Changing a minibinder against a HEAT repeat protein

The target is a HEAT repeat domain-containing protein from Thermococcaceae.

Target sequence: MPLFQFRGGKDKIKKLLEEGKFEEVLEKAKSDKKTLNHIIELLDDKNPGIVGDALLILTSVYKENPNINIDEKLVKKVLSFILHTNQYIKENAMTFAMAIAENMGEQFKEIFREEISRLLREGGKQEIAFALLLIQKLKLSEFRGDVEKLVSVEDKVILPFEGLKWVKVGDIAKNVLDHL

Starting binder: MTIEEAVEKLLDKVDDPEKGDKVADAYARYIAGEAGDSEELIEALFEVLSDKLYIEVMMVVREIYENQ

Co-folded model of the target and the binder:
Amino acid sequence: MPLFQFRGGKDKIKKLLEEGKFEEVLEKAKSDKKTLNHIIELLDDKNPGIVGDALLILTSVYKENPNINIDEKLVKKVLSFILHTNQYIKENAMTFAMAIAENMGEQFKEIFREEISRLLREGGKQEIAFALLLIQKLKLSEFRGDVEKLVSVEDKVILPFEGLKWVKVGDIAKNVLDHL
Amino acid sequence: MTIEEAVEKLLDKVDDPEKGDKVADAYARYIAGEAGDSEELIEALFEVLSDKLYIEVMMVVREIYENQ
């Protein structure tokens, strides 16, 4: 059974999450690199609750210790969830992506630039508003024209960030223009 | 855990009584079927959202979306 032993850690972590032992898994992930790596692997799970739990744990660990190794593959995976229909997944992905942008935005600037373009093209009002926040965070002035087109948008959004509850997309765009 | 357990755990940690009352009131309307959807409760939850309460808020959000 050597193959089960190599994969038993991920299955054990998943089982703990399914049993509602979130806090136990979170504490392990803060102190054990193997557990953290298994949480990253669980981003590929079929169960949306498990994917959301993985994102929440990763967000919490990263905010507490932003020196953990974040590679390009993980950044792309997290960003791929921004357009997800499950709000638990989507909002945790937005929160994690913003934390990465704050601490490592320059290192992954091209990845964020590409994602912003995709969100502006394909996103709904919430995802477009999130893209506006990324544009401001990363000072991506090449998007100024796109931001200007959004200043008249009356649609309101809720984002998982302070002060962004039922705020007009157009008001977010105006604020971004003031800070580019 | 249940949505009730998640809400109780969150409310035990909320320092601002006005925001805590808003969550409790929104939850009561949600569980009684008076709200029609989860929007009011989600808004109240995100108003108490902070780095301190991030996990507690998101566990309630998790239970809301798992039951939809």

All structures and binding outcomes here are computed predictions, and none comes from an experiment.

(1) Q: What happens when the binder takes F to L at position 46, I to K at position 55 and M to E at position 59? A: The variant ranks far lower than the starting design, which remains the incumbent, and has no reliable pose. In the incumbent, F46 on helix 3 lies against target E91, I158 and K165, while binder I55 and M59 on helix 4 cover target F22. Losing the ring or placing charges beside F22 could each be responsible.

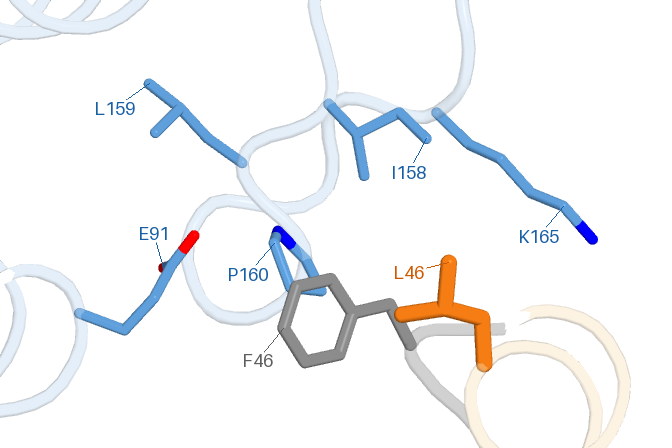
F to L at position 46 near target E91, I158 and K165, with the old side chain gray, the new one orange and target residues blue. Throughout, dashed lines are the polar contacts of just the one model drawn; only those that persist from model to model count as bonds in the text.

(2) Q: What about F to Y at position 46 alone? A: It is predicted to be harmless but no real help, so the incumbent stays. Tyrosine still meets target E91 and I158, and gains a hydrogen bond to E91 while losing touch with K165. Gain and loss may cancel.

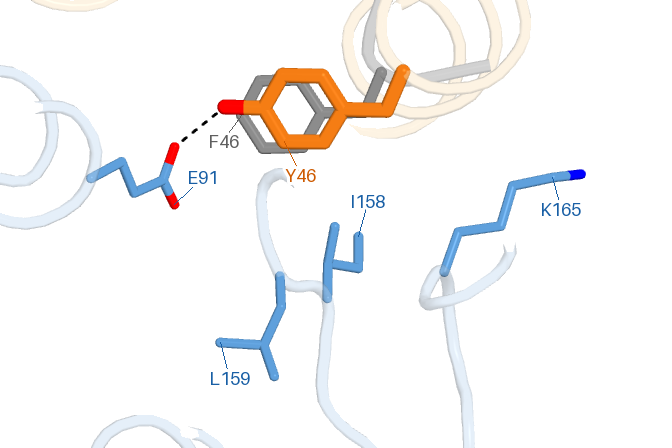
F to Y at position 46, with target E91, I158, L159 and K165.

(3) Q: How does helix 4 take D to Y at position 51, M to I at position 58 and E to H at position 66? A: The calculation strongly disfavors the set, which is dropped. The variant cannot be placed with confidence, so only the old contacts offer clues. Tyrosine cannot keep binder D51's salt bridge to target K63, and branched isoleucine may fit target L56 less well than flexible methionine. Binder E66 only grazes target G49.

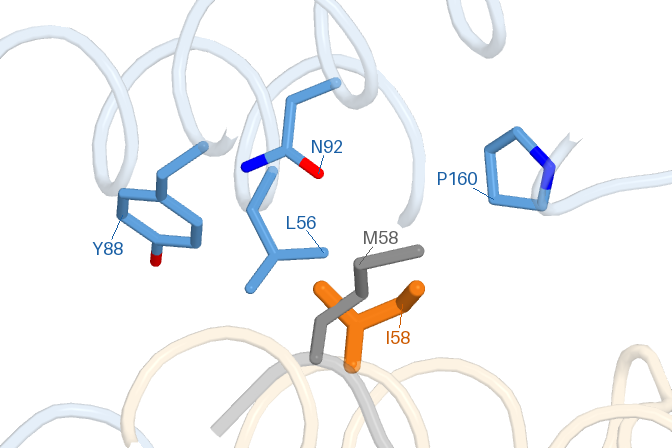
M to I at position 58, with target L56, Y88, N92 and P160.

(4) Q: What follows from I to P at position 55, R to Q at position 62 and Y to R at position 65? A: Predicted affinity is far lower, no dependable pose emerges, and the incumbent stands. Proline may distort helix 4, glutamine lacks the charge for binder R62's salt bridge to target D53, and the ring resting on target Q87 and Y88 is gone.

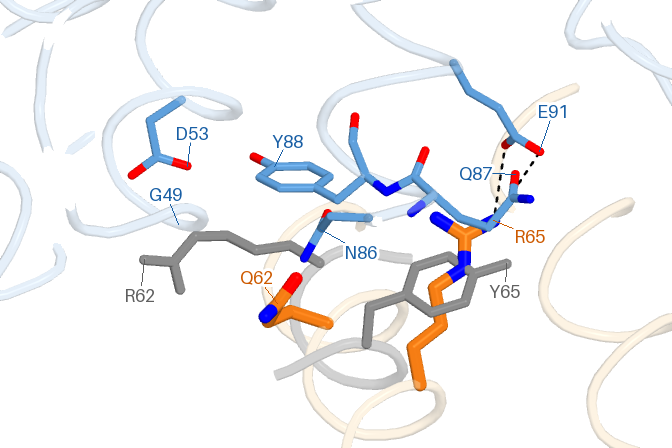
Y to R at position 65 and R to Q at position 62, near target D53, Q87 and Y88.

(5) Q: Does K to R at position 9, in helix 1, make a difference? A: The variant ranks about level with the incumbent and is not adopted. Either side chain forms a salt bridge with target E23, so the two positive charges appear interchangeable.

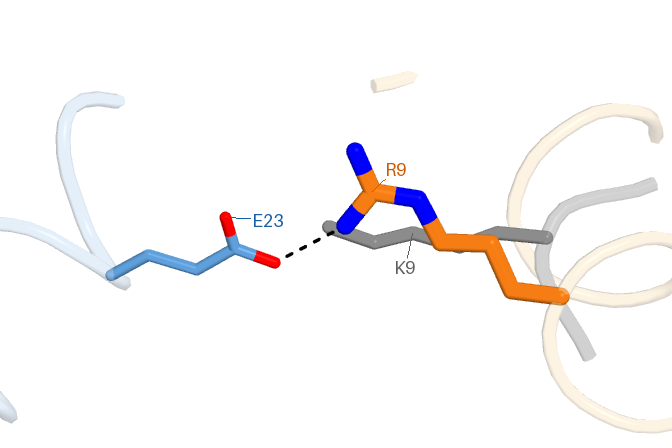
K to R at position 9, beside target E23.

(6) Q: How do E to N at position 39, F to K at position 46 and R to Y at position 62 fare? A: They are predicted to be very harmful and are discarded. The variant's placement is uncertain. In the incumbent, E39 leans on target W166, binder F46 meets target I158, and binder R62 pairs with target D53. A charge beside nonpolar I158 and the loss of that salt bridge are both plausible costs.

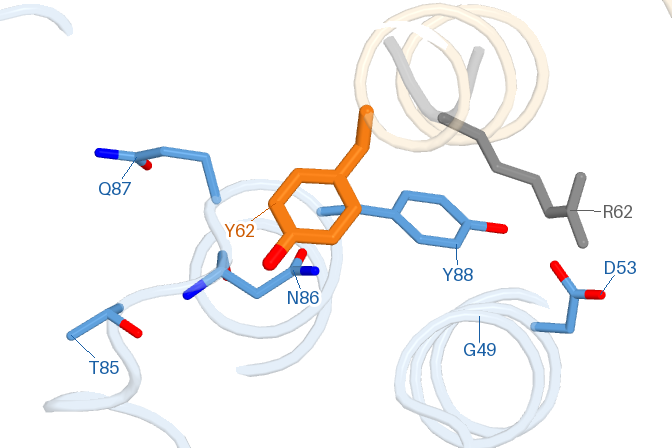
R to Y at position 62, overlaid on the incumbent's pose near target D53 and Y88.

(7) Q: What comes of E to G at position 47, I to V at position 55 and M to R at position 59? A: Predicted affinity is higher, and this variant becomes the incumbent. Binder R59 keeps methionine's contact with target F22, reaches L56 and forms a salt bridge to D53. Arginine's long stem and charged tip seem suited to a nonpolar patch with an acidic edge. Binder V55 touches target L26 as well as F22, while position 47 only brushes target K165, before and after. No single change can be given the credit.

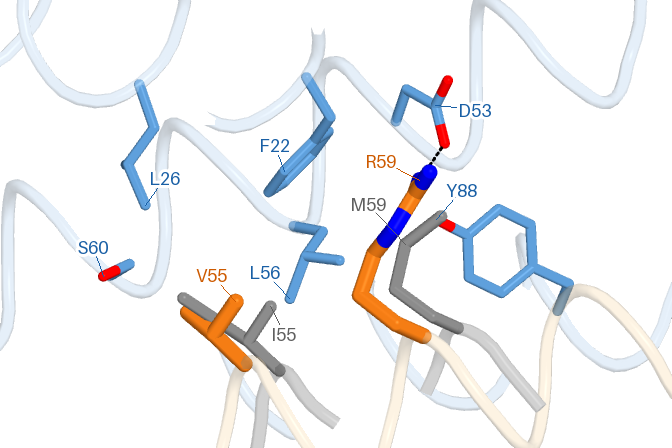
I to V at position 55 and M to R at position 59, with target F22, L26, D53 and L56.

(8) Q: What does Y to M at position 54, in helix 4, do? A: It outperforms the incumbent in silico and is carried forward. Both side chains contact target L56 and T59, but methionine trades T95 and a hydrogen bond to N92 for S60 and K63. Binder V55 also slips off target L26. A flexible chain may follow this target helix well enough to outweigh those losses.

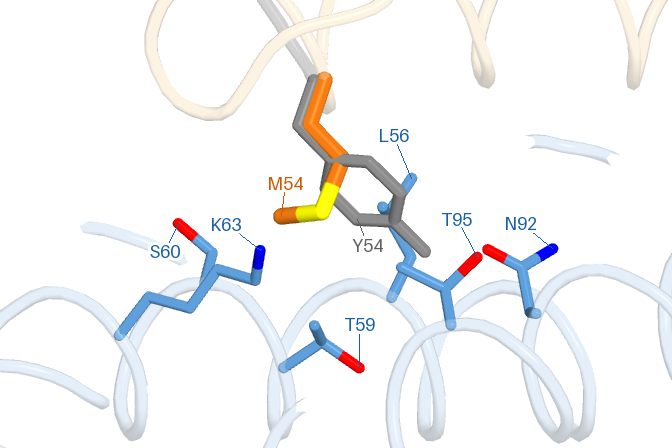
Y to M at position 54, with target L56, T59, S60, K63, N92 and T95.

(9) Q: And F to M at position 46, M to Q at position 58 and R to Q at position 62? A: This combination ranks far lower and is not kept. The binder sits differently: its M46 lies on target Y88 and E91, having left the I158 to P160 loop. Binder Q58 trades target L56 for F22 and D53, and binder Q62 hydrogen-bonds to the backbone of target L17 and E18 instead of pairing with D53. The original pose has probably lost its anchors.

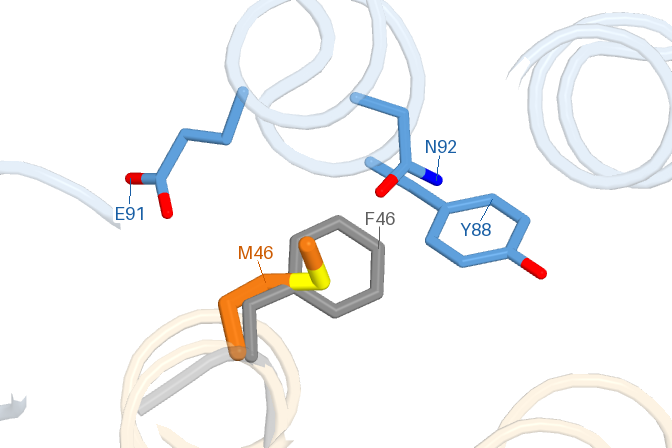
F to M at position 46, with the old binder overlaid on the new pose near target Y88, E91 and N92.

(10) Q: What is the effect of E to D at position 39, V to A at position 48 and L to Q at position 49? A: The calculation favors the set, making a new incumbent. In the binder's loop, L49 simply rests on target P160, whereas Q49 hydrogen-bonds to its backbone and contacts F161. Satisfying that backbone may help, though the change is not tested alone. Binder D39 stays on target W166, position 48 still has no lasting contact, and binder K19 gains a salt bridge to target E162.

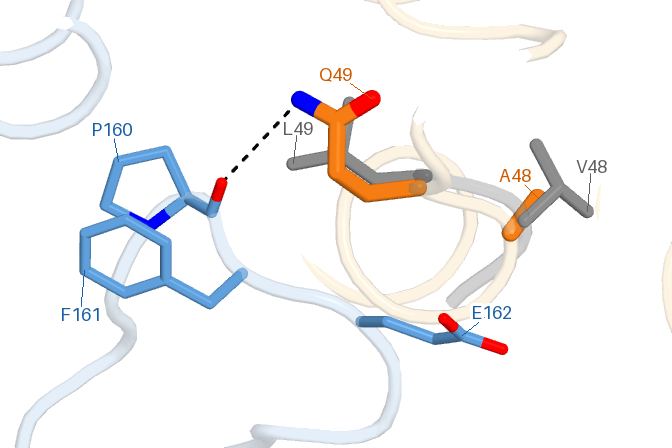
L to Q at position 49 and V to A at position 48, with target P160, F161 and E162.

(11) Q: Where do K to M at position 9, Q to V at position 49 and V to I at position 55 lead? A: Predicted affinity is much lower, so the incumbent holds. Binder M9 loses the salt bridge to target E23, and binder V49 keeps target F161 but loses the hydrogen bond to P160. Binder I55 adds target L56, while binder R59 loses it and binder D51 no longer nestles against target K63. The missing polar contacts are a plausible cause.

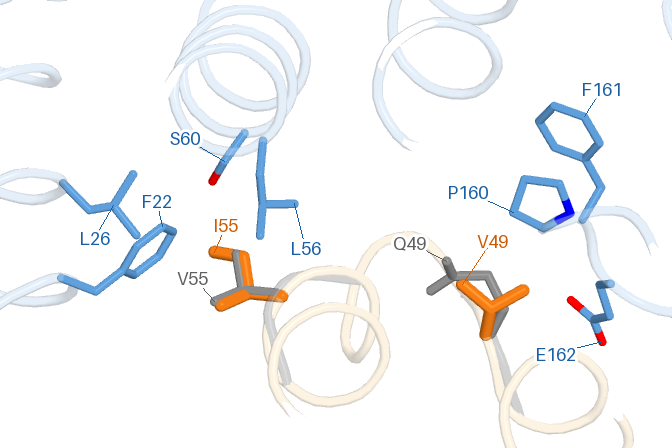
V to I at position 55 and Q to V at position 49, with target F22, L56, P160 and F161.

(12) Q: How does a variant with K to R at position 9, F to M at position 46 and M to V at position 58 compare? A: It underperforms badly in silico and is set aside, with no trustworthy pose. Since R9 alone is neutral in variant 5, suspicion falls on removing the ring from target I158, L159 and P160, and on shortening the side chain that reaches target L56.

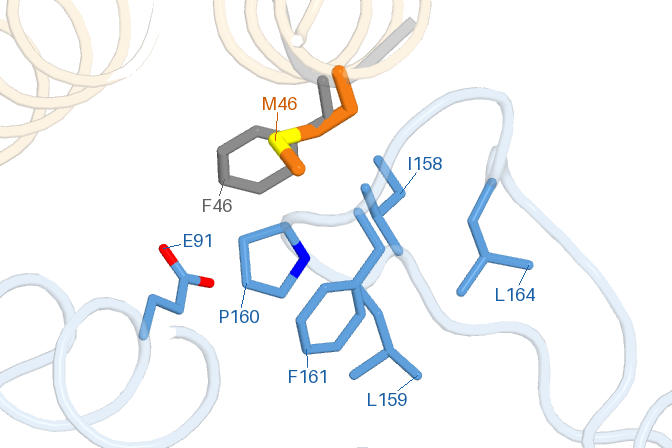
F to M at position 46, overlaid on the incumbent's pose near target E91, I158, L159 and P160.

(13) Q: What about E to D at position 43, R to D at position 62 and Y to R at position 65? A: Together they are predicted to be very harmful, and the incumbent stays. Binder D62 still touches target Y88 but loses the salt bridge to D53, which it may repel. Binder R65 pairs with target E91 but leaves Y88. Binder D43 keeps its neighbors and hydrogen-bonds to target W166's backbone. Elsewhere, binder V55 gains target L56, but binder K9 and D39 lose target E23 and W166, respectively.

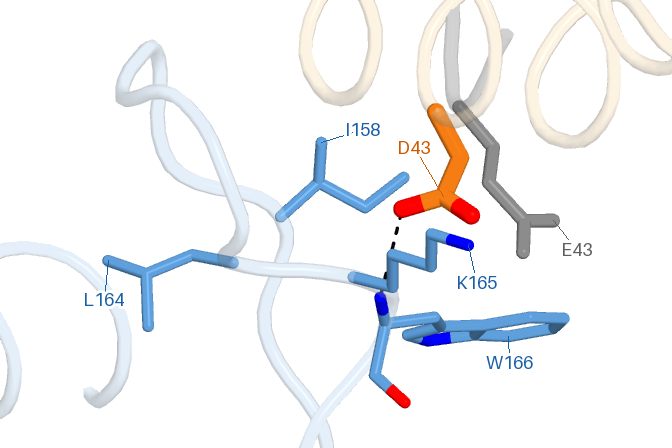
E to D at position 43, with target I158, L164, K165 and W166.

(14) Q: What results from F to K at position 46, M to H at position 54 and M to Y at position 58? A: The variant is strongly disfavored by the calculation and goes no further. Binder K46 forms a salt bridge, and Y58 a hydrogen bond, with target E91. However, position 46 loses target L159 and P160, position 54 loses target T59, S60 and K63, and binder K19 and D39 lose their holds on target E162 and W166. The new polar bonds apparently cannot repay the poorer fit.

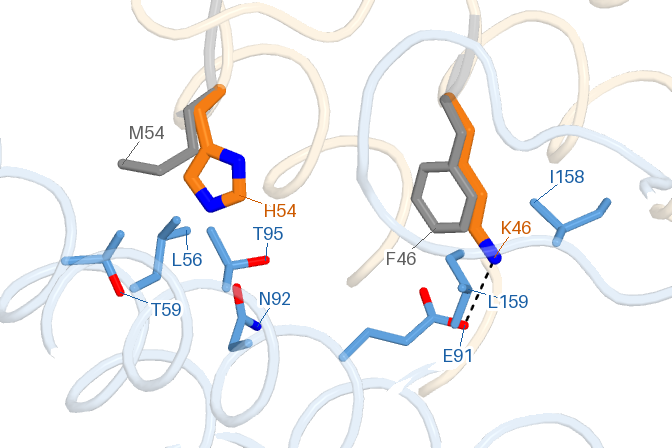
F to K at position 46 and M to H at position 54, with target L56, E91, T95 and I158.

(15) Q: How do K to R at position 22, D to S at position 37 and F to Y at position 46 fare? A: The variant ranks higher and becomes the incumbent. Binder Y46 keeps the ring's contacts, hydrogen-bonds to target E91 and bonds backbone to backbone with target G163. In helix 2, binder K22 sits near the like charge of target K165, whereas R22 has no lasting contact; position 37 has none either way. Binder D39 and E43 gain hydrogen bonds to target W166, and binder I42 meets target I158, though binder K19, M54 and R62 give up some contact. Because Y46 alone is neutral in variant 2, the gain may reflect eased repulsion or the tyrosine's altered surroundings.

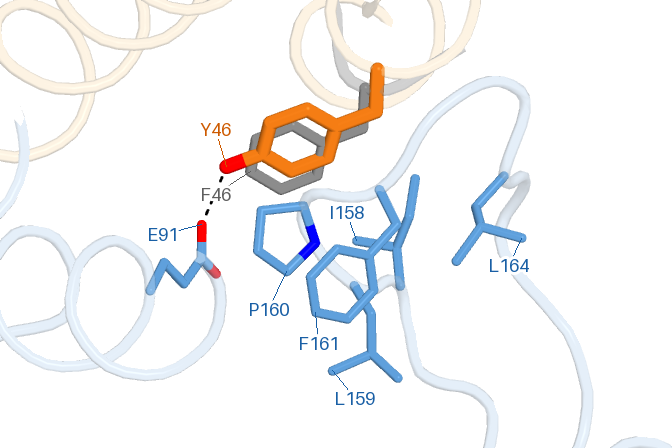
F to Y at position 46, with target E91, I158, L159 and P160.

Variant 15 is the best overall, ranking far higher than the start, with a confidently predicted interface.

Final binder: MTIEEAVEKLLDKVDDPEKGDRVADAYARYIAGEAGSSDELIEALYGAQSDKLMVEVMRVVREIYENQ

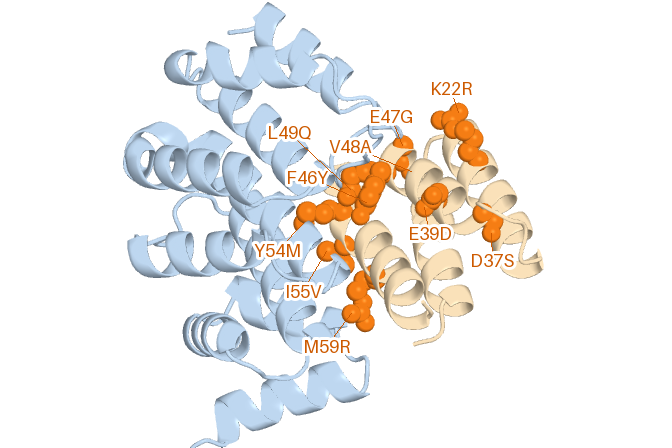
The final complex, with the target pale blue, the binder pale orange and side chains that differ from the start as orange spheres.

Q: What does this target want from a binder? A: The predictions favor an interface carried by binder helices 3 and 4 and the loop between them. They prefer an aromatic ring at binder position 46, between target E91 and the I158 to P160 loop. Around it, acidic residues at binder positions 39 and 43 meet target W166, binder I42 rests on target I158, and glutamine at position 49 bonds to target P160's backbone.

Along helix 4, they favor flexible methionines at positions 54 and 58 over target L56, a small nonpolar residue at 55 on target F22, and arginines at 59 and 62 facing target D53. Aspartate at 51 pairs with target K63, and tyrosine at 65 lies against target Q87, Y88 and E91.

The predictions argue against removing the ring at 46, the methionine at 58, the arginine at 62 or the tyrosine at 65, and against giving up close nonpolar contact for new bonds to target E91. These warnings all come from combined changes, and only methionine at 54 shows a predicted gain on its own.